User: The target is a thioesterase domain-containing protein from a Sporosarcina species.

Target sequence: MGDVCVKTVVSDKVKNINNTLHGGAIVSLMDVAISSTLRSIHPEPVTTVSLTTNFINPAEFGKTVYASASIVDSKSRIRYVNSRVLDEDGKVIADGMGVFSLLKTNNKT

Starting nanobody, numbered sequentially along the chain: QVQLQESGGGLVQAGGSLRLSCAASGNISSDDPMGWYRQAPGKEREFVAAIYSGDIEAYADSVKGRFTISRDNAKNTVYLQMNSLKPEDTAVYYCASGDGEYWGQGTQVTVSS

Predicted complex (target, then binder):
């Protein structure tokens, strides 16, 4: 199964001046969700080629947000993935689509 | 250079709990990602849980709700609290840092039915 659940709490470390989750933190959460999902299936390291994000609703201070990812398609070492960020009530905070690449590791028998 | 030392493994009955610790030494930052992987005999190593900067926690679906990762930055130590253990959780558990750059030697967890 390649499913990974990623979460964080909207705290002082990651909020913007409007007391909601900072857009950069949302992108980081999605990147972690995608990378973790791919690494749960593939032993190779992964790298982000692109990640497009739509910021849909704010996530309020003190709330927990969850990110997940799913693979849309695969070509060679490329993975096309979707990701969404929801709050604990199921409100969609963000969604996005990314292109990630599996990297070959150096041979270490 | 970083060294990782796991502890807390052992034998436990199904439904029981264990707490794994991973002490990091050497040149490590409190912002470095740290996590847990496991490998059962005859199977590929699989992701279990990780903690990232900003207290972002990631879990494999097979363990979410049962396992909790945490970090004590003052001790450079990461913990994995494992509750409601199942025989399928039996594996050698490895601590990893730096997106897999450094690995511990592993600790055996055995869950008997």
């Amino acid at each position: 199964m390649g499913d990974v659940c990623v979460k964080t709490v909207v705290s002082d470390k990651v909020k913007n001046i409007n007391n909601t989750l900072h857009g950069g933190a949302i992108v980081s959460l999605m990147d972690v969700a995608i990378s973790s999902t791919l690494r749960s299936i593939h032993p190779e390291p992964v790298t982000t080629v692109s990640l497009t994000t739509n910021f849909i609703n704010p996530a309020e201070f003190g709330k927990t947000v969850y990110a997940s990812a799913s693979i849309v398609d695969s070509k060679s070492r490329i993975r096309y993935v979707n990701s969404r960020v929801l709050d604990e009530d199921g409100k969609v905070i963000a969604d996005g689509m990314g292109v990630f690449s599996l990297l070959k590791t150096n041979n270490k028998t | 250079q970083v060294q990782l030392q796991e502890s807390g493994g052992g034998l436990v009955q199904a439904g029981g709990s264990l707490r794994l610790s991973c002490a990091a030494s050497g040149n490590i930052s409190s912002d470095d990602p740290m996590g847990w992987y496991r490998q059962a005999p005859g199977k590929e190593r699989e992701f279990v849980a990780a903690i990232y900067s900003g207290d972002i926690e990631a879990y494999a679906d097979s363990v979410k709700g049962r396992f909790t990762i945490s970090r004590d930055n003052a001790k450079n130590t990461v913990y994995l609290q494992m509750n409601s253990l199942k025989p399928e959780d039996t594996a050698v558990y490895y601590c990893a840092s730096g997106d897999g750059e450094y690995w511990g030697q592993g600790t055996q967890v055995t869950v008997s039915s």

All structures and binding effects here are computed, not measured.

What does Y52R, in the binder's CDR2 loop, do?

Model: Predicted affinity is lower. Binder Tyr52 rests against target Val32 and hydrogen-bonds to target Ser36, both on a helix. Arginine may suit that partly nonpolar spot poorly, but the variant has no reliable pose to confirm this. The starting sequence remains the working design.

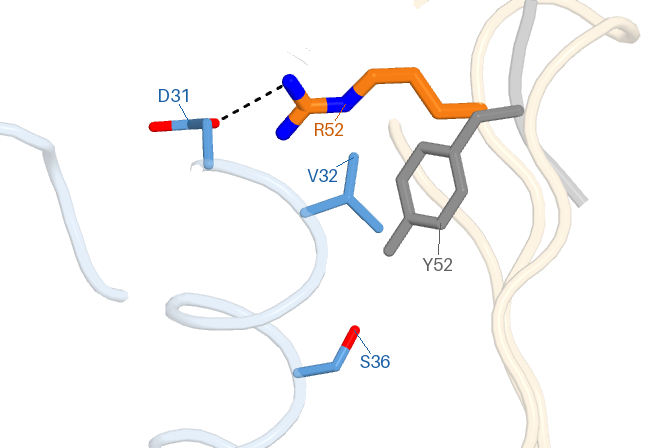
Y52R near target Asp31, Val32 and Ser36, with the old side chain gray, the new one orange and target residues blue. Here and below, any dashes link polar atoms that lie close in one sampled model; the text goes by what most predictions agree on, which may be fewer bonds.

User: What about A58G in CDR2 with D99S in CDR3?

Model: Computed binding goes down, so neither is kept. Binder Ala58 grazes target Val4, Cys5, Val6 and Ser36, while binder Asp99 has a backbone hydrogen bond with target Arg39. The variant cannot be placed with confidence, and the effects of the two substitutions cannot be separated.

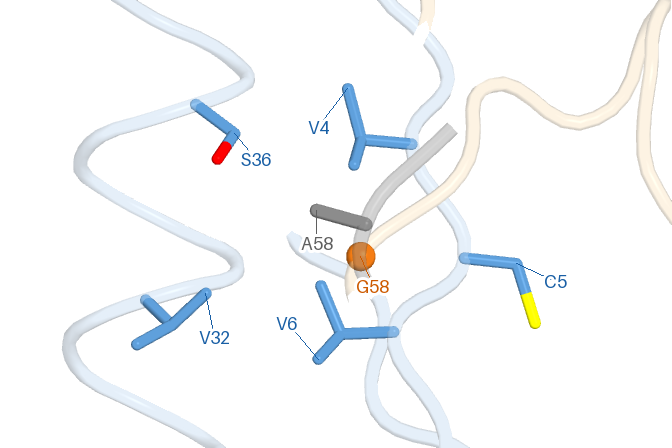
A58G beside target Val4, Cys5, Val6 and Ser36.

User: How does G54F, in CDR2, fare?

Model: Predicted affinity is much higher. Binder Gly54 offers only a backbone hydrogen bond to target Thr8. Phenylalanine keeps it and lays its ring against target Val14, Gly24, Ala25 and Ser28.

Elsewhere, binder Tyr59 gains contact with target Lys7, while the binder loses Phe47's contact with target Ser40, Tyr52's hydrogen bond to target Ser36 and Glu57's salt bridge to target Lys7. Covering a largely nonpolar patch apparently outweighs those losses. G54F enters the working design.

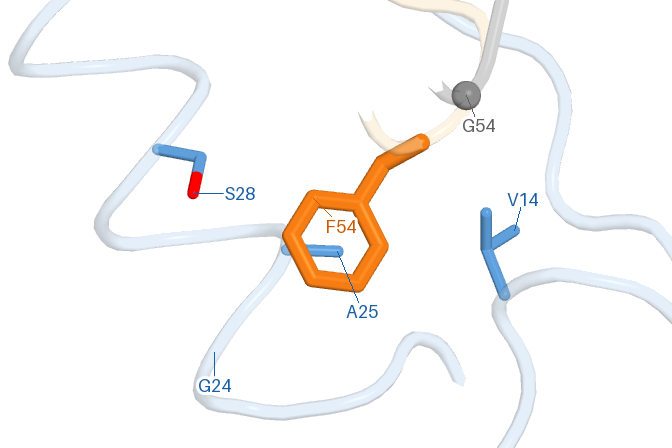
G54F with target Val14, Gly24, Ala25 and Ser28.

User: And F54L at the same position?

Model: Computed binding is about the same. Leucine retains the backbone bond to target Thr8 and touches target Val14 and Ala25, though not Gly24 or Ser28. Binder Asp55 also settles against target Lys13. This suggests that a nonpolar side chain can serve here without being aromatic. The working design keeps Phe54.

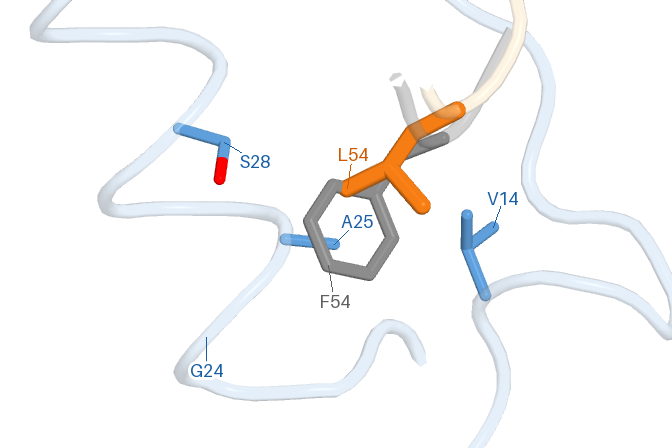
F54L with target Val14, Gly24, Ala25 and Ser28.

User: What happens with I56V, further along CDR2?

Model: Predicted affinity is lower. Binder Ile56 lies against Ser28, Leu29 and Val32 on the target helix. Valine, one carbon smaller, no longer reaches Ser28, and the looser fit probably explains the drop. Isoleucine stays.

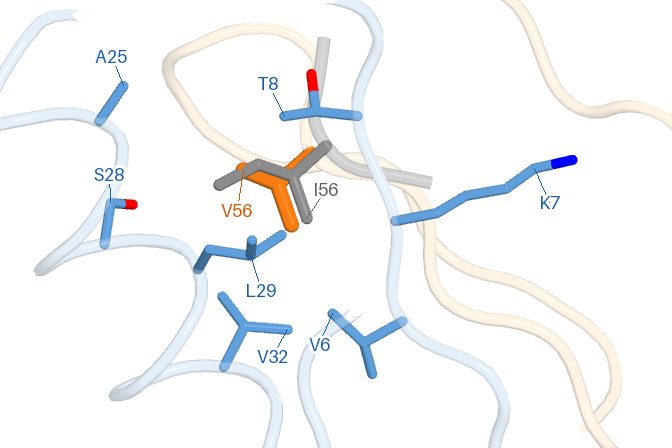
I56V facing target Ser28, Leu29 and Val32.

User: What does A58Y do?

Model: It brings computed binding down. Tyrosine makes fuller contact than alanine, touching target Val4, Val6 and Ser36. However, the backbone hydrogen bonds from binder Tyr59 to target Cys5 and from binder Asp61 to target Asp3 disappear, as does the packing between those aspartates. The ring seems to push the paired backbones apart, and the substitution is dropped.

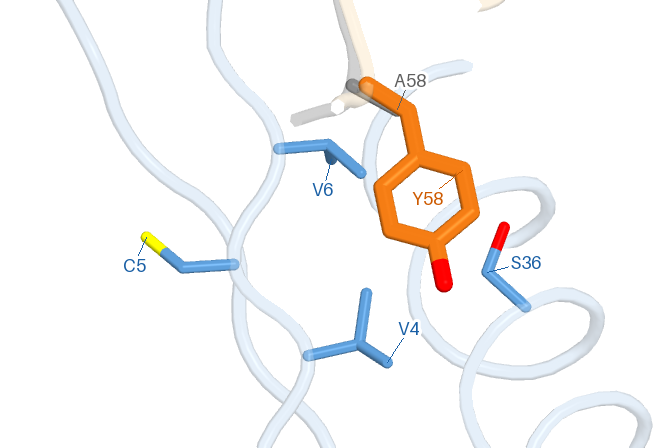
A58Y beside target Val4, Cys5, Val6 and Ser36.

User: How about I56Y?

Model: Predicted affinity is essentially unchanged. Tyrosine keeps isoleucine's helix contacts, reaches target Thr8, and hydrogen-bonds to target Ser28 and the backbone of target Ala25. Meanwhile, binder Phe54 loses its bond to target Thr8 and its contact with target Gly24 and Ala25. The two rings may compete for room, cancelling the gain. The working design retains Ile56.

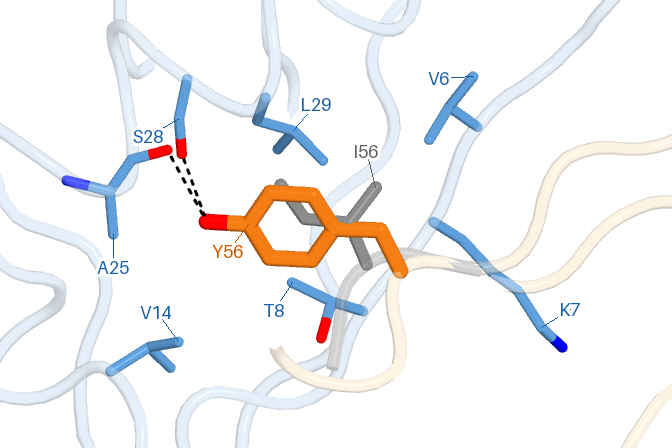
I56Y among target Thr8, Ala25, Ser28 and Leu29.

User: What if F54R and E57K are made together?

Model: Computed binding goes down sharply, and both are discarded. In the working design, Phe54 covers the patch around target Val14, and binder Glu57 lies along target Lys7 with their backbones hydrogen-bonded. New positive charges near target Lys7 and Lys13 could be repelled, but no dependable pose emerges and neither substitution is tested alone.

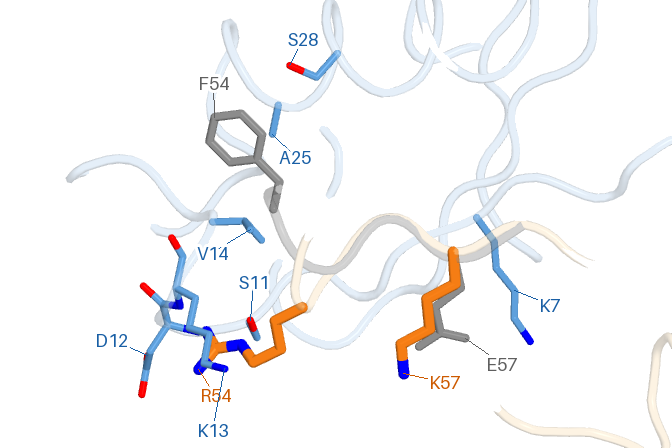
F54R and E57K laid onto the earlier design's pose, near target Lys7, Lys13 and Val14.

User: And E57D alone?

Model: Predicted affinity is lower, so the binder keeps Glu57. Aspartate preserves the backbone bond with target Lys7 and forms a salt bridge to it, but the shorter side chain no longer lies against the lysine. That packing appears to be worth more than the charge pair.

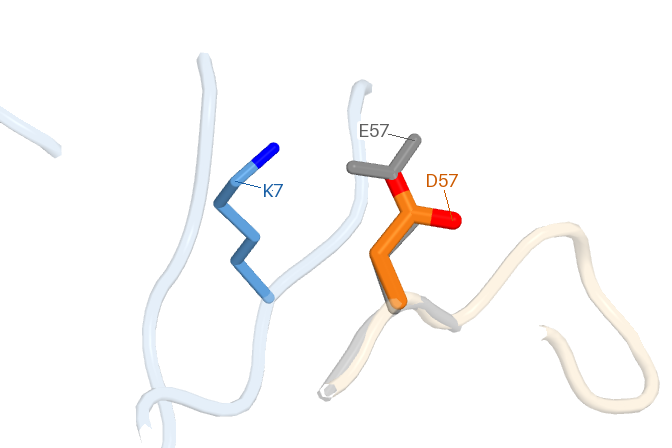
E57D next to target Lys7.

User: What comes of Y52K with D99T?

Model: Computed binding goes down a long way. Lysine still touches target Val32, as binder Tyr52 does, and threonine gives up only binder Asp99's faint contact with target Arg39. These contacts do not explain so large a drop. Neither substitution is carried forward.

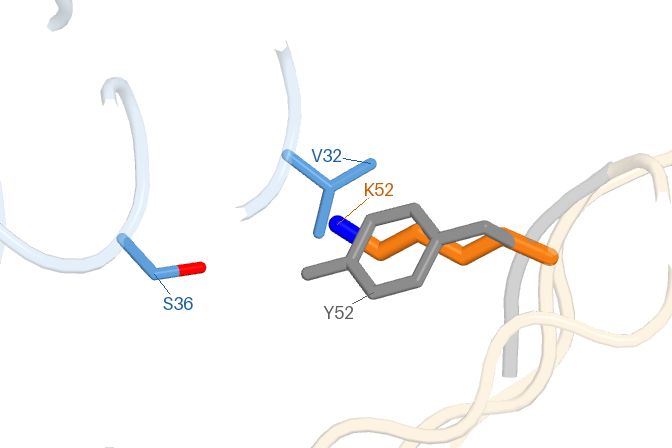
Y52K near target Val32 and Ser36.

User: How does E57T compare with the working design?

Model: Its predicted affinity is lower. The backbone bond with target Lys7 survives, and binder Ile56 gains contact with target Thr8. Like aspartate, though, threonine fails to pack along the lysine, which again suggests that glutamate's length matters. Glutamate stays.

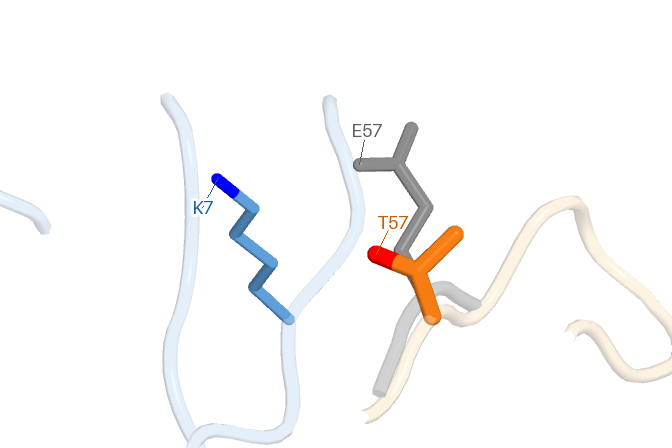
E57T next to target Lys7.

User: What about D55P and Y59F, both in CDR2?

Model: Together they take computed binding down. Both positions keep their backbone bonds, but proline removes binder Asp55's salt bridge to target Lys13, and phenylalanine lacks binder Tyr59's contact with target Lys7. Binder Phe54 also loses its hold on target Thr8, Gly24 and Ser28, although binder Glu57 regains its salt bridge. Proline might distort the loop, but either substitution could be responsible, and neither is kept.

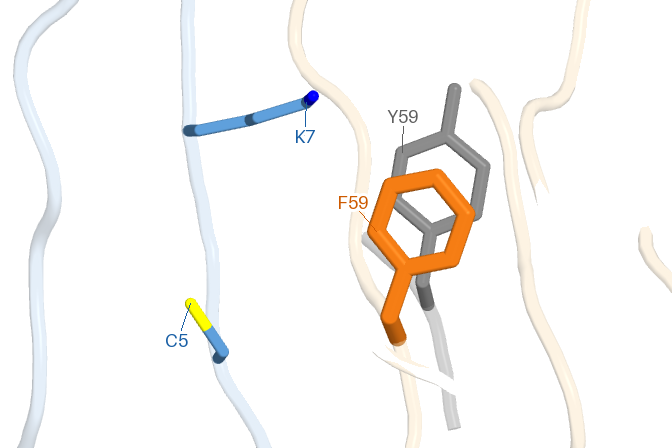
Y59F beside target Cys5 and Lys7.

User: What is the effect of A58V?

Model: Computed binding goes up. Where binder Ala58 only brushes the target strand, valine sits against its Val4 and Val6, without the loss of backbone bonds seen with tyrosine. A modest, branched side chain probably fills the gap, and valine is generally comfortable in strands. A58V joins G54F in the working design.

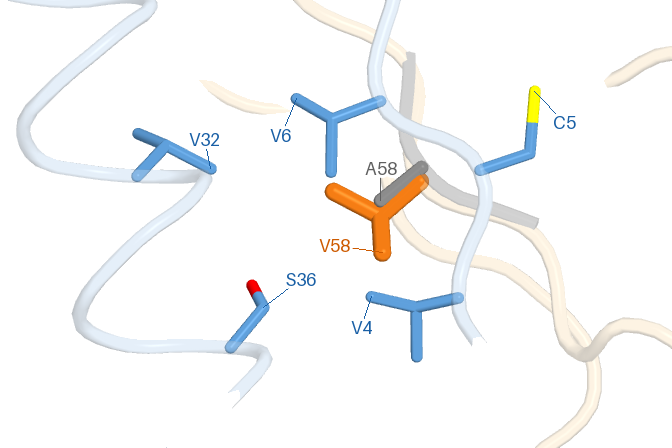
A58V beside target Val4, Cys5 and Val6.

User: And Y52I combined with F54S?

Model: Predicted affinity is far lower, so the working design stands. The pair removes the binder rings that meet target Val32 and the patch around target Val14 and Ala25. Small, polar serine would plausibly leave that patch uncovered, but the variant's pose is uncertain, as is each substitution's share of the loss.

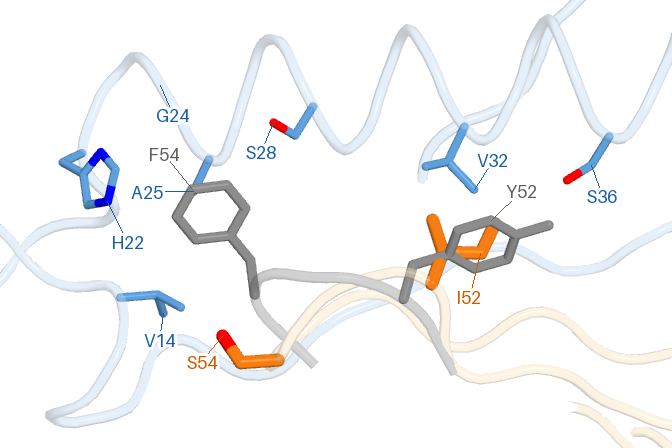
F54S and Y52I laid onto the earlier design's pose, near target Val14, Ala25, Ser28 and Val32.

User: How does Y59W do?

Model: Computed binding goes down. Tryptophan keeps binder Tyr59's backbone bond with target Cys5 and its contact with target Lys7, and adds packing against that cysteine. Binder Glu57 also forms its salt bridge to target Lys7. The contacts offer no clear reason for the decline, and tyrosine stays.

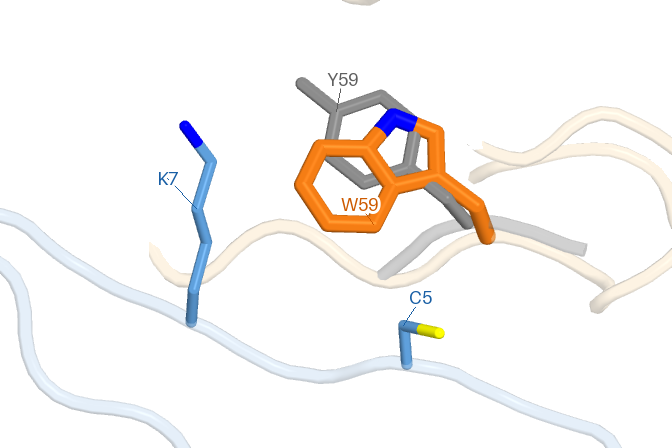
Y59W beside target Cys5 and Lys7.

User: What does I56E change?

Model: Predicted affinity holds about level. Like isoleucine, glutamate touches target Ser28, Leu29 and Val32, and it adds a hydrogen bond to the serine. Its carbon chain may stand in for isoleucine while the bond offsets the cost of partly burying a charge. The substitution is not adopted.

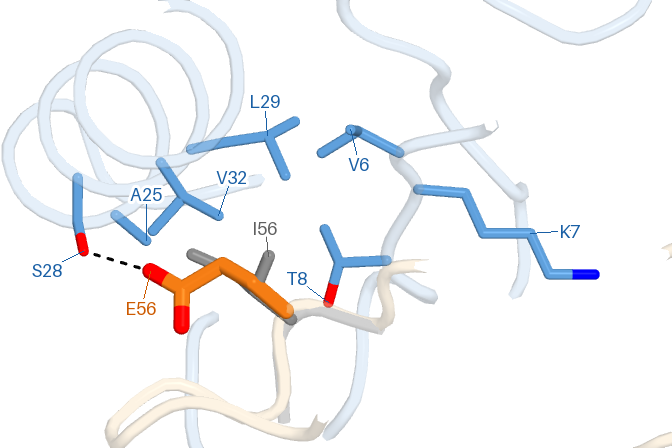
I56E facing target Ser28, Leu29 and Val32.

User: And I56L?

Model: Predicted affinity is much lower. No trustworthy pose shows what becomes of binder Ile56's contacts with target Ser28, Leu29 and Val32. Leucine is the same size but branches differently, so shape may be the cause, though that is tentative when tyrosine and glutamate are tolerated. Isoleucine remains.

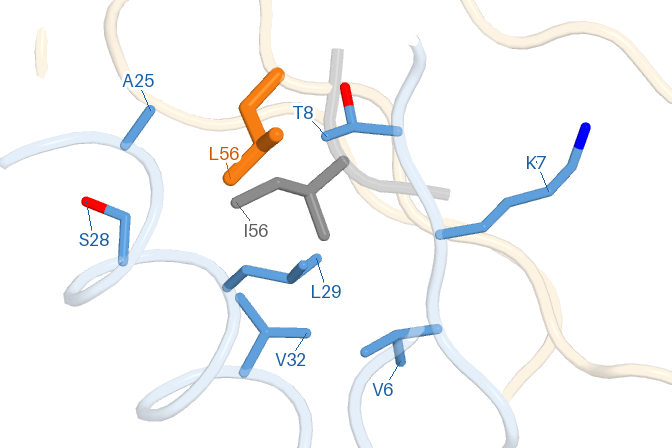
I56L facing target Ser28, Leu29 and Val32.

User: What happens when I56V is paired with Y59K?

Model: Computed binding goes down steeply, and the pair is set aside. Valine again falls short of target Ser28. Lysine keeps the backbone bond with target Cys5 but replaces tyrosine's packing against target Lys7 with a nearby like charge. Repulsion may compound the looser fit, even though binder Glu57 gains a salt bridge to that same lysine.

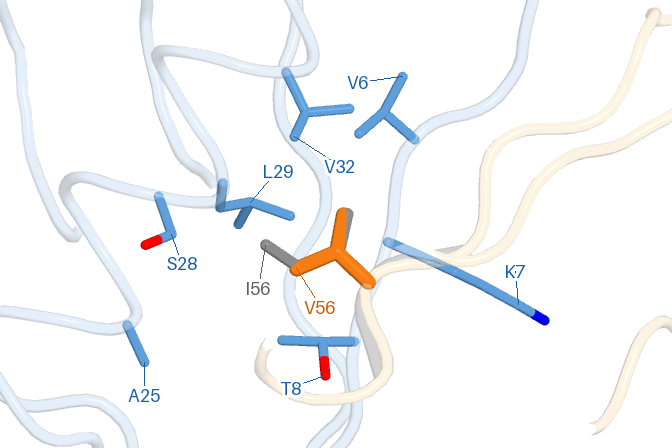
I56V near target Ser28, Leu29 and Val32.

User: What about F54M with Y59I?

Model: Predicted affinity is higher, and both enter the working design. Methionine keeps the backbone bond to target Thr8 and contact with target Val14 and Ala25, releasing Gly24 and Ser28 just as leucine does. Isoleucine preserves the backbone bond with target Cys5 but does not lean on target Lys7.

Binder Glu57 now forms its salt bridge to that lysine, and framework residue Asp61 of the binder reaches target Val4. These additions may help, although the salt bridge also appears in variants with lower predicted affinity. Neither substitution can be credited alone.

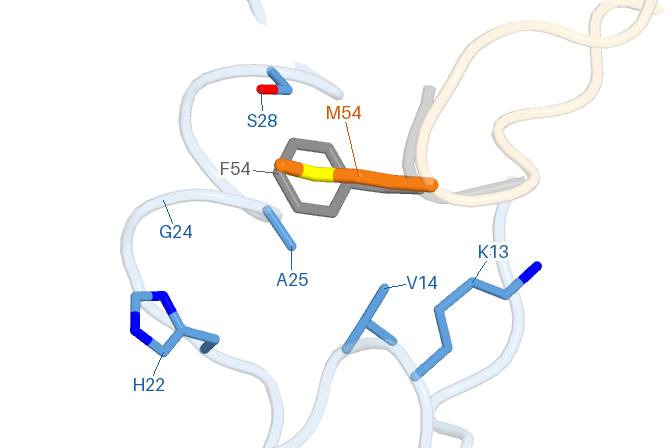
F54M with target Val14, Gly24, Ala25 and Ser28.

User: Which design comes out best overall?

Model: The one carrying G54M, A58V and Y59I relative to the start. Its predicted affinity is far higher than the starting nanobody's, and its interface is modelled with confidence.

Final sequence: QVQLQESGGGLVQAGGSLRLSCAASGNISSDDPMGWYRQAPGKEREFVAAIYSMDIEVIADSVKGRFTISRDNAKNTVYLQMNSLKPEDTAVYYCASGDGEYWGQGTQVTVSS

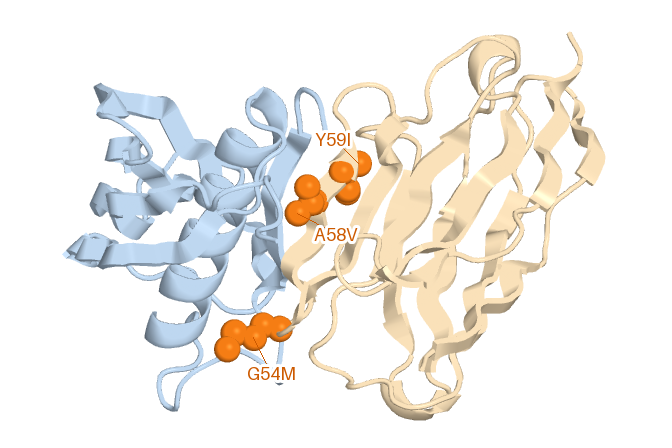
The whole final complex, with the target pale blue, the binder pale orange and the side chains changed by G54M, A58V and Y59I as orange spheres.

User: What does this target want from a binder?

Model: The predictions favor a binder whose CDR2 runs alongside the target's N-terminal strand. Binder Glu57, Ile59 and Asp61 pair backbone to backbone with target Lys7, Cys5 and Asp3, while binder positions 54 and 55 bond to target Thr8. From the binder's framework, Phe47 covers target Met1 and Val4, and Lys64 meets target Cys5.

Among the binder's side chains, they favor a sizeable nonpolar residue at 54, reaching target Val14 and Ala25, and a compact valine at 58, against target Val4 and Val6. Position 56 does best when it spans target Ser28, Leu29 and Val32, as isoleucine, tyrosine and glutamate do. Binder Glu57 is worth keeping along target Lys7, as are binder Tyr52 against target Val32 and, less certainly, binder Asp55 opposite target Lys13. Isoleucine suits 59, at least alongside methionine at 54.

The predictions disfavor tyrosine at binder position 58, tryptophan at 59, valine or leucine at 56, and shorter side chains at 57. Every variant that adds a positive charge to CDR2 also has lower predicted affinity, though most carry a second substitution. Extra contact seems to pay when it fills an open nonpolar spot and leaves the backbone pairing intact.